Mutating a minibinder against a Bdellovibrio DUF4142 domain-containing protein

The target, a DUF4142 domain-containing protein from Bdellovibrio: MNTKQCVSALLLATSFTFATAHAATYTDGEIMEIMKVANEAEIDAGDVAEDKAKNSEVKDFAKHMMDEHKKNKKEGKSVSKDSKIKMKSSAKSKEMEKDAKNKLSGLKKMKDENFDKTYITQQIEMHQTLLTELDSSLIPSAQDPKLKTFLEETKTHVQEHLTKAQEIQQKMAPTNQTM

The starting binder, 65 residues long: DKIDMIFVLLDLYGKNLGNLMANKAEVIANPSEGSKQKIEKIEKLMGFNIREMEILRKELKELMQ

Predicted starting complex, target first:
């Protein structure tokens, strides 16, 4: 505990803003938009990977990501409607949208065996990032009970997706075997 | 183009390694039933990322000659 807090304090001193204080607070409308952007990014990446991936497990994973995130996007829209939450853009959701477009563009340019490793490695990074954001800011900020339940359920699925992506990555052969 | 791809992958593997290190530290700090198995799984994943980064760094060094 103390060592972890000392490291966090040092990092906060270098970043100034102390992520624990105010960077971690979003309105319900902003949370819904963040989740919508996250789902759209995964759907778009999965669509490219379903087409371009060569590894059959990667193709199956991509299709699964498209299906799961389409379902999550639809469920989020239903929660927004039922709870009368108006989706609202934020600096965070705009940054995520830009990052997603950049990642998608890079993925479309990838060729051959490098595509599969890049897609799976990006999936691990994106899901870990979302999981951290759900725990540190999105779930704690959520005020509407249906939204909080939706985010908790989403966290469970994000964890499962992360685990599967990591299992696929471990099965990928090393690129070089000169020994 | 090939060099740019190596930097992209090094960045991705490095971020994943950092996340795994943080997750391992969390499990060690908060032990529970199954902690040993969780740590072993995390260490295997860390090993994969470390090895891939070593391969990529070697390839990068050769390409920049």
């Amino acid at each position: 505990m103390n060592t972890k807090q000392c490291v966090s304090a040092l990092l906060l001193a270098t970043s100034f803003t102390f992520a624990t204080a105010h960077a971690a607070t979003y309105t319900d409308g902003e949370i819904m938009e963040i989740m919508k952007v996250a789902n759209e990014a995964e759907i778009d990446a999965g669509d490219v990977a379903e087409d371009k991936a060569k590894n059959s497990e990667v193709k199956d994973f991509a299709k699964h990501m498209m299906d799961e995130h389409k379902k999550n996007k639809k469920e989020g829209k239903s929660v927004s409607k039922d709870s009368k939450i108006k989706m609202k853009s934020s600096a965070k959701s705009k940054e995520m949208e830009k990052d997603a477009k950049n990642k998608l563009s890079g993925l479309k340019k990838m060729k051959d065996e490098n595509f599969d490793k890049t897609y799976i490695t990006q999936q691990i990074e994106m899901h870990q990032t979302l999981l951290t954001e759900l725990d540190s800011s999105l779930i704690p900020s959520a005020q509407d009970p249906k939204l909080k339940t939706f985010l908790e359920e989403t966290k469970t699925h994000v964890q499962e997706h992360l685990t599967k992506a990591q299992e696929i990555q471990q099965k990928m052969a090393p690129t070089n075997q000169t020994m | 183009d090939k060099i740019d791809m190596i930097f992209v992958l090094l960045d991705l593997y490095g971020k994943n390694l950092g996340n795994l290190m943080a997750n391992k530290a969390e499990v060690i700090a908060n032990p529970s039933e199954g902690s040993k198995q969780k740590i072993e799984k995390i260490e295997k994943l860390m090993g994969f990322n470390i090895r891939e980064m070593e391969i990529l760094r070697k390839e990068l060094k050769e390409l920049m000659q």

The site is largely helical and rich in threonine and glutamine. Binder helix 1 runs along the target from M110 to Q128, laying M5, L9, L12 and Y13 against it, followed by polar K15, N16, N19 and N23. On binder helix 2, L45 and F48 meet target Q166, Q169 and Q170, while E52 pairs with target K117.

All structures and binding outcomes here are computed predictions, not measurements. Each variant is made from, and compared with, the best design so far, called the incumbent. Mutations are always in the binder, and residues numbered above 65 always belong to the target.

1. Binder E52 forms a salt bridge with target K117, so what does E52N do? The variant ranks worse, and the starting design stays. The prediction cannot place this binder reliably, but a shorter, neutral asparagine presumably gives up a useful attraction to the lysine.

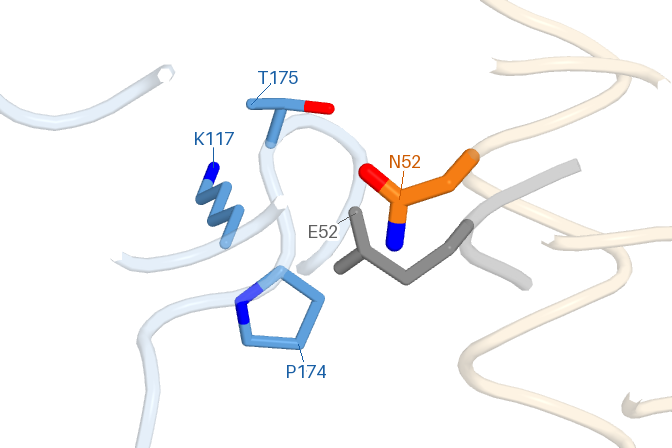
E52N beside target K117, P174 and T175, with the old side chain gray, the new one orange and target residues blue. These views use one predicted model apiece and draw its polar contacts as dashes; the text goes by what most predictions agree on, which may be fewer bonds.

2. How does Y13K/L45M fare, given that Y13 rests on target T121 and L45 on Q166 and Q170? It comes out behind in the prediction, with no dependable binding geometry. Trading an aromatic ring for a charge, or leucine for a more flexible chain, could loosen the packing, but the two effects cannot be separated.

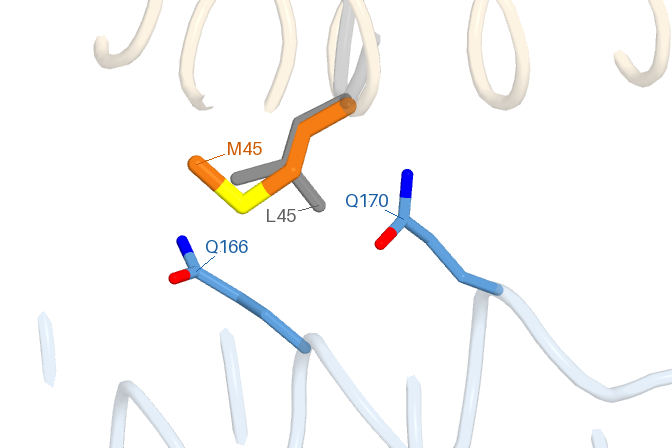
L45M with target Q166 and Q170, the variant overlaid on the earlier design's pose.

3. Binder K24 has no lasting target contact, and F48 lies against Q169. What follows from K24M/F48Y? The pair ranks better and becomes the incumbent. M24 also lacks a steady partner, while Y48 reaches A173 as well as Q169. The binder shifts, and its N16 gains a hydrogen bond to the backbone of target E125. Location makes the tyrosine the likelier contributor, although neither mutation is tested alone.

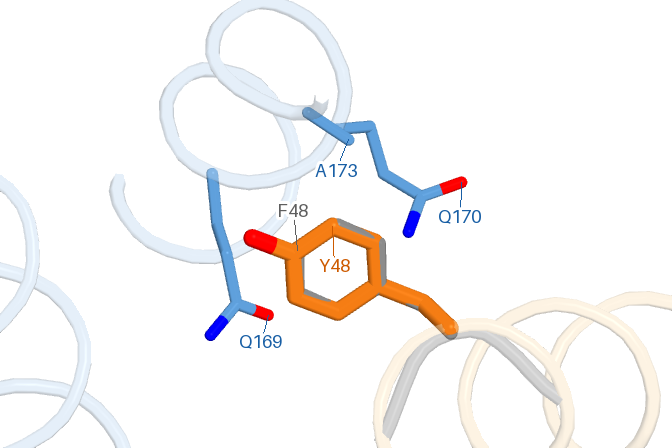
F48Y with target Q169, Q170 and A173, the old binder overlaid on the new pose.

4. What happens with L12N/R51K, where L12 covers target T121 and Q122 and R51 makes no consistent contact? This is predicted to be severely damaging, and no trustworthy pose emerges. Since R51K keeps its charge, suspicion falls on losing leucine's nonpolar surface in the middle of the interface.

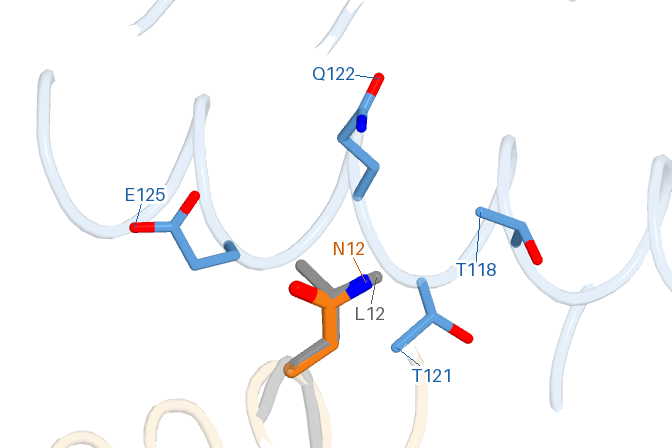
L12N with target T118, T121, Q122 and E125, shown in the earlier design's pose.

5. Does A29E matter, at a helix 1 position with no regular target partner? The ranking is essentially unchanged, and the mutation is not kept. Glutamate finds no steady contact either, which probably explains the indifference.

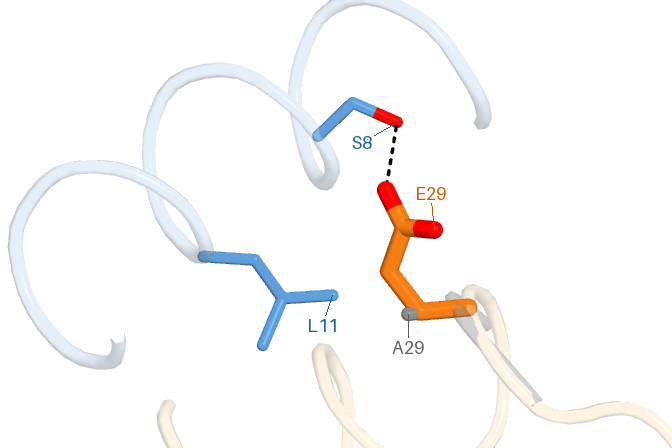
A29E with target S8 and L11, the old binder overlaid on the new pose.

6. L12Y/E52Q alters both the leucine on target T121 and Q122 and the glutamate paired with K117. What results? The variant is far inferior by the score, and its placement is uncertain. Tyrosine may crowd the target helix, and glutamine cannot form a salt bridge despite matching glutamate's length. Either or both could be responsible.

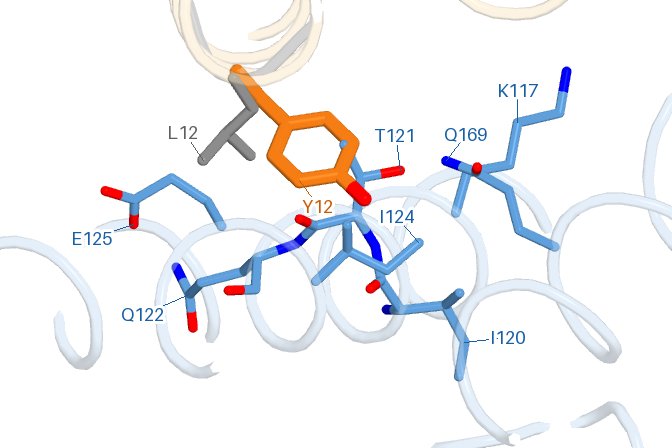
L12Y in the earlier design's pose, among target residues including K117, T121, Q122 and E125.

7. Binder Y48 touches target Q169 and A173, so how does Y48V compare? It is computed to be favorable and joins K24M in the incumbent. Valine keeps both contacts and adds Q170. An aromatic ring is evidently unnecessary here, and a compact nonpolar group may fit more closely against this stretch of the target.

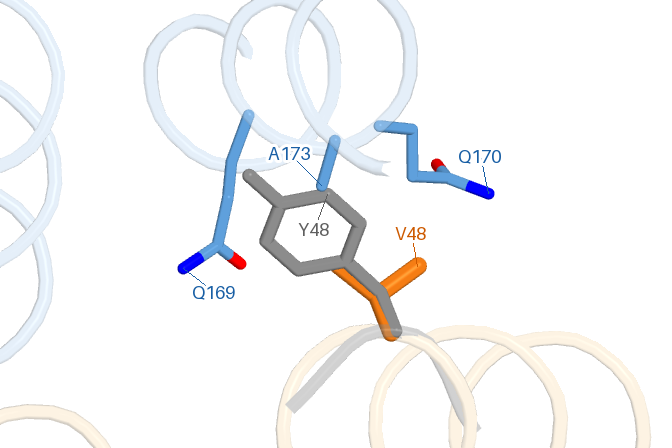
Y48V with target Q169, Q170 and A173, the old binder overlaid on the new pose.

8. Binder L12 now contacts T118, T121 and Q122, while L45 still meets Q166 and Q170. What does L12P/L45I bring? It ranks worse and is dropped. P12 retains T121 and Q122 but not T118, and I45 keeps both partners. The binder moves, so that V8 meets target G106, V48 leaves Q170, and like charges approach: binder D11 near E125 and binder K15 near K103. Proline, which lacks a backbone amide hydrogen, may distort helix 1, though isoleucine could share the blame.

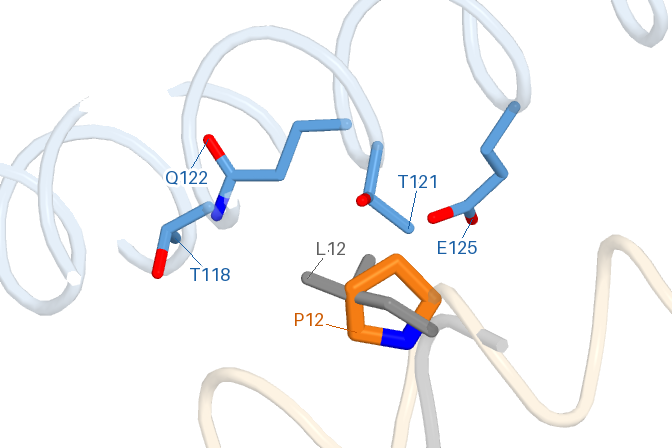
L12P with target T118, T121, Q122 and E125.

9. With L9 lying on target K117 and T118, and R51 now against P174, what is the effect of L9F/R51F? It is computed to be strongly unfavorable, leaving no reliable pose to inspect. A rigid ring may be too bulky at position 9, but the second phenylalanine cannot be cleared.

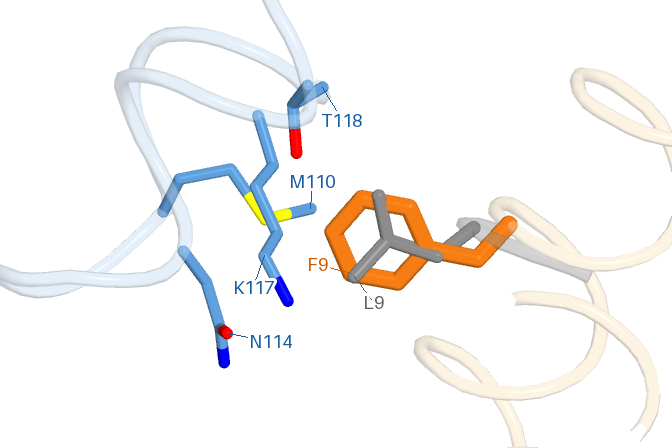
L9F with target M110, N114, K117 and T118.

10. What about L9M alone, replacing the same leucine on K117 and T118? It is predicted to be tolerated, about level with the incumbent, which stays. M9 leans on target N114 instead, and binder E52 adds packing against K117. A flexible nonpolar chain seems able to trade one set of contacts for another.

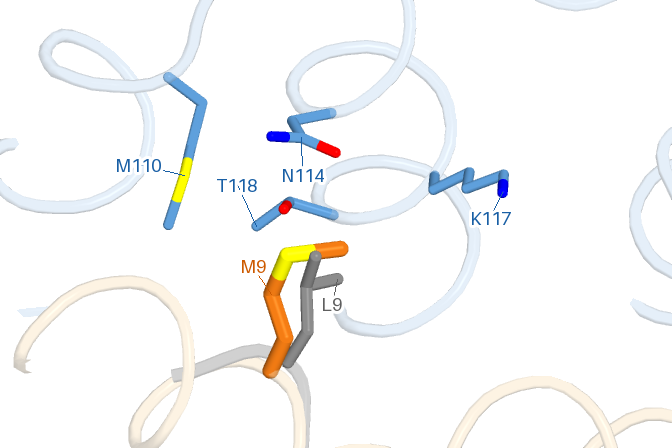
L9M with target M110, N114, K117 and T118.

11. Binder R51 sits against P174 in a target loop. How does R51M rank? It comes out about even, so arginine remains. Methionine preserves the P174 contact. Elsewhere, binder L9 reaches N114, N49 hydrogen-bonds to Q169, and E52 presses against K117. This suggests that a long side chain can cover the proline without needing a positive charge.

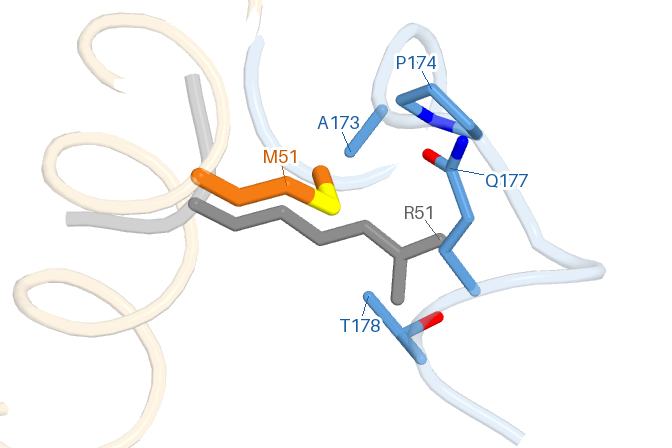
R51M with target A173, P174, Q177 and T178.

12. What does M5E do, where the methionine now rests on target M110? The variant is superior by the score and becomes the incumbent. E5 still touches M110 and also hydrogen-bonds to N114. As the pose adjusts, binder L9 gains M110 and N114, while V8 loses M110. Glutamate plausibly offers both a short nonpolar stem and a hydrogen-bond acceptor, and its charge may suit nearby target K109 and K111, although no salt bridge to them appears.

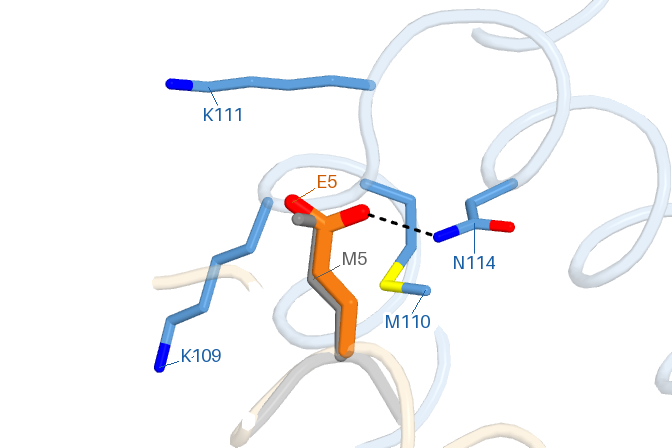
M5E with target K109, M110, K111 and N114, the old binder overlaid on the new pose.

13. K36E reverses a charge on helix 2 that has no stable target contact. Does the prediction respond? The variant ranks about the same and is not adopted. E36 stays unengaged, probably too remote for its charge to count. Binder V8 picks up M110 and V48 picks up A173, while I55 slips off P174.

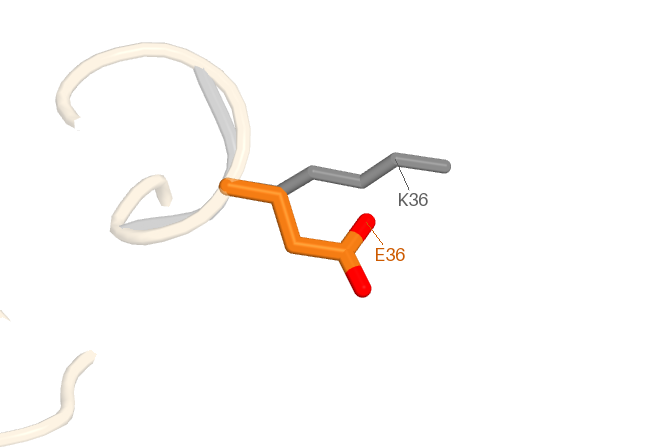
K36E, the old binder overlaid on the new pose, with no target residue near enough to draw.

14. Neither A29 nor E43 of the binder holds a steady target contact, so what comes of A29E/E43M? The pair is computed to be neutral, and the incumbent stands. E29 remains free, and M43 only grazes target T3 and C6. Binder N49 gains a hydrogen bond to Q169 as I55 loses P174, changes that may be minor or may cancel.

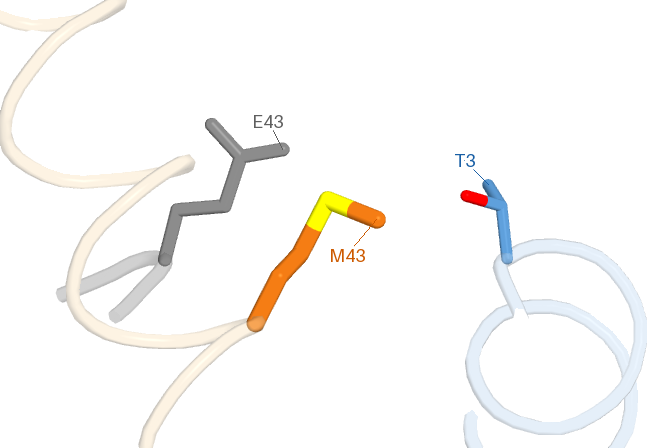
E43M with target T3.

15. Binder E5 touches target M110 and hydrogen-bonds to N114. What is expected of E5R? It falls far behind in the prediction, with no credible bound arrangement. Arginine probably brings positive charge too close to target K109 and K111, which would fit glutamate ranking above methionine and arginine far below glutamate. Its greater size may also contribute.

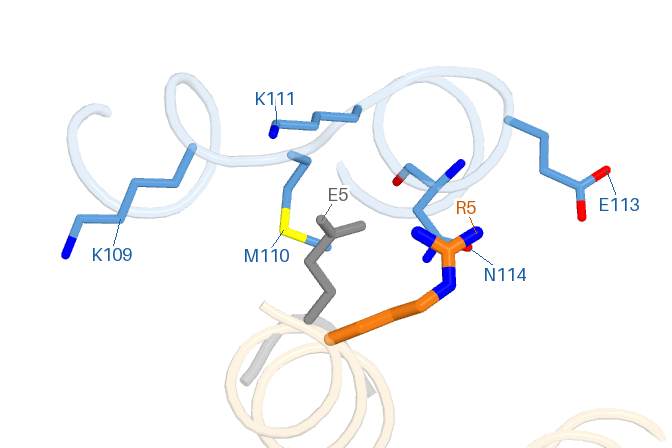
E5R with target K109, M110, K111, E113 and N114, shown in the earlier design's pose.

The best design is variant 12, which carries M5E/K24M/F48V and ranks far better than the start in predicted binding: DKIDEIFVLLDLYGKNLGNLMANMAEVIANPSEGSKQKIEKIEKLMGVNIREMEILRKELKELMQ

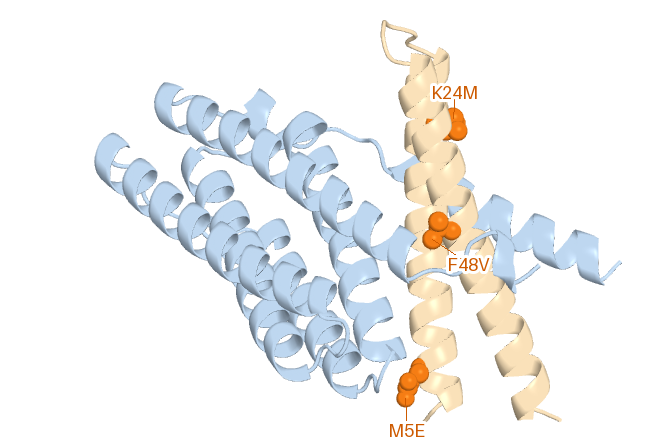
The final complex, with the target pale blue, the binder pale orange and side chains that differ from the start as orange spheres.

The predictions favor a binder with moderately sized nonpolar side chains at the center of the interface and polar partners around them. On helix 1, that means glutamate at position 5 beside target M110 and N114, leucine or methionine at 9, and leucine at 12 against T118, T121 and Q122. Binder Y13 adds contact with T121, while N16, N19 and N23 extend the interface to target Q128, though these asparagines are untested.

On helix 2, the favored arrangement keeps leucine at 45 and uses compact valine at 48 against the target's glutamines. Arginine or methionine at 51 covers target P174, and glutamate at 52 pairs with K117. The mutations tried at 29, 36 and 43 offer no predicted gain, and the contribution of binder M24 is unresolved.

The clearest things to avoid are arginine at 5 and loss of the negative charge at 52. Asparagine, tyrosine or proline at 12, lysine at 13, methionine or isoleucine at 45, and phenylalanine at 9 or 51 also appear in variants predicted to be unfavorable, but each only alongside a second mutation.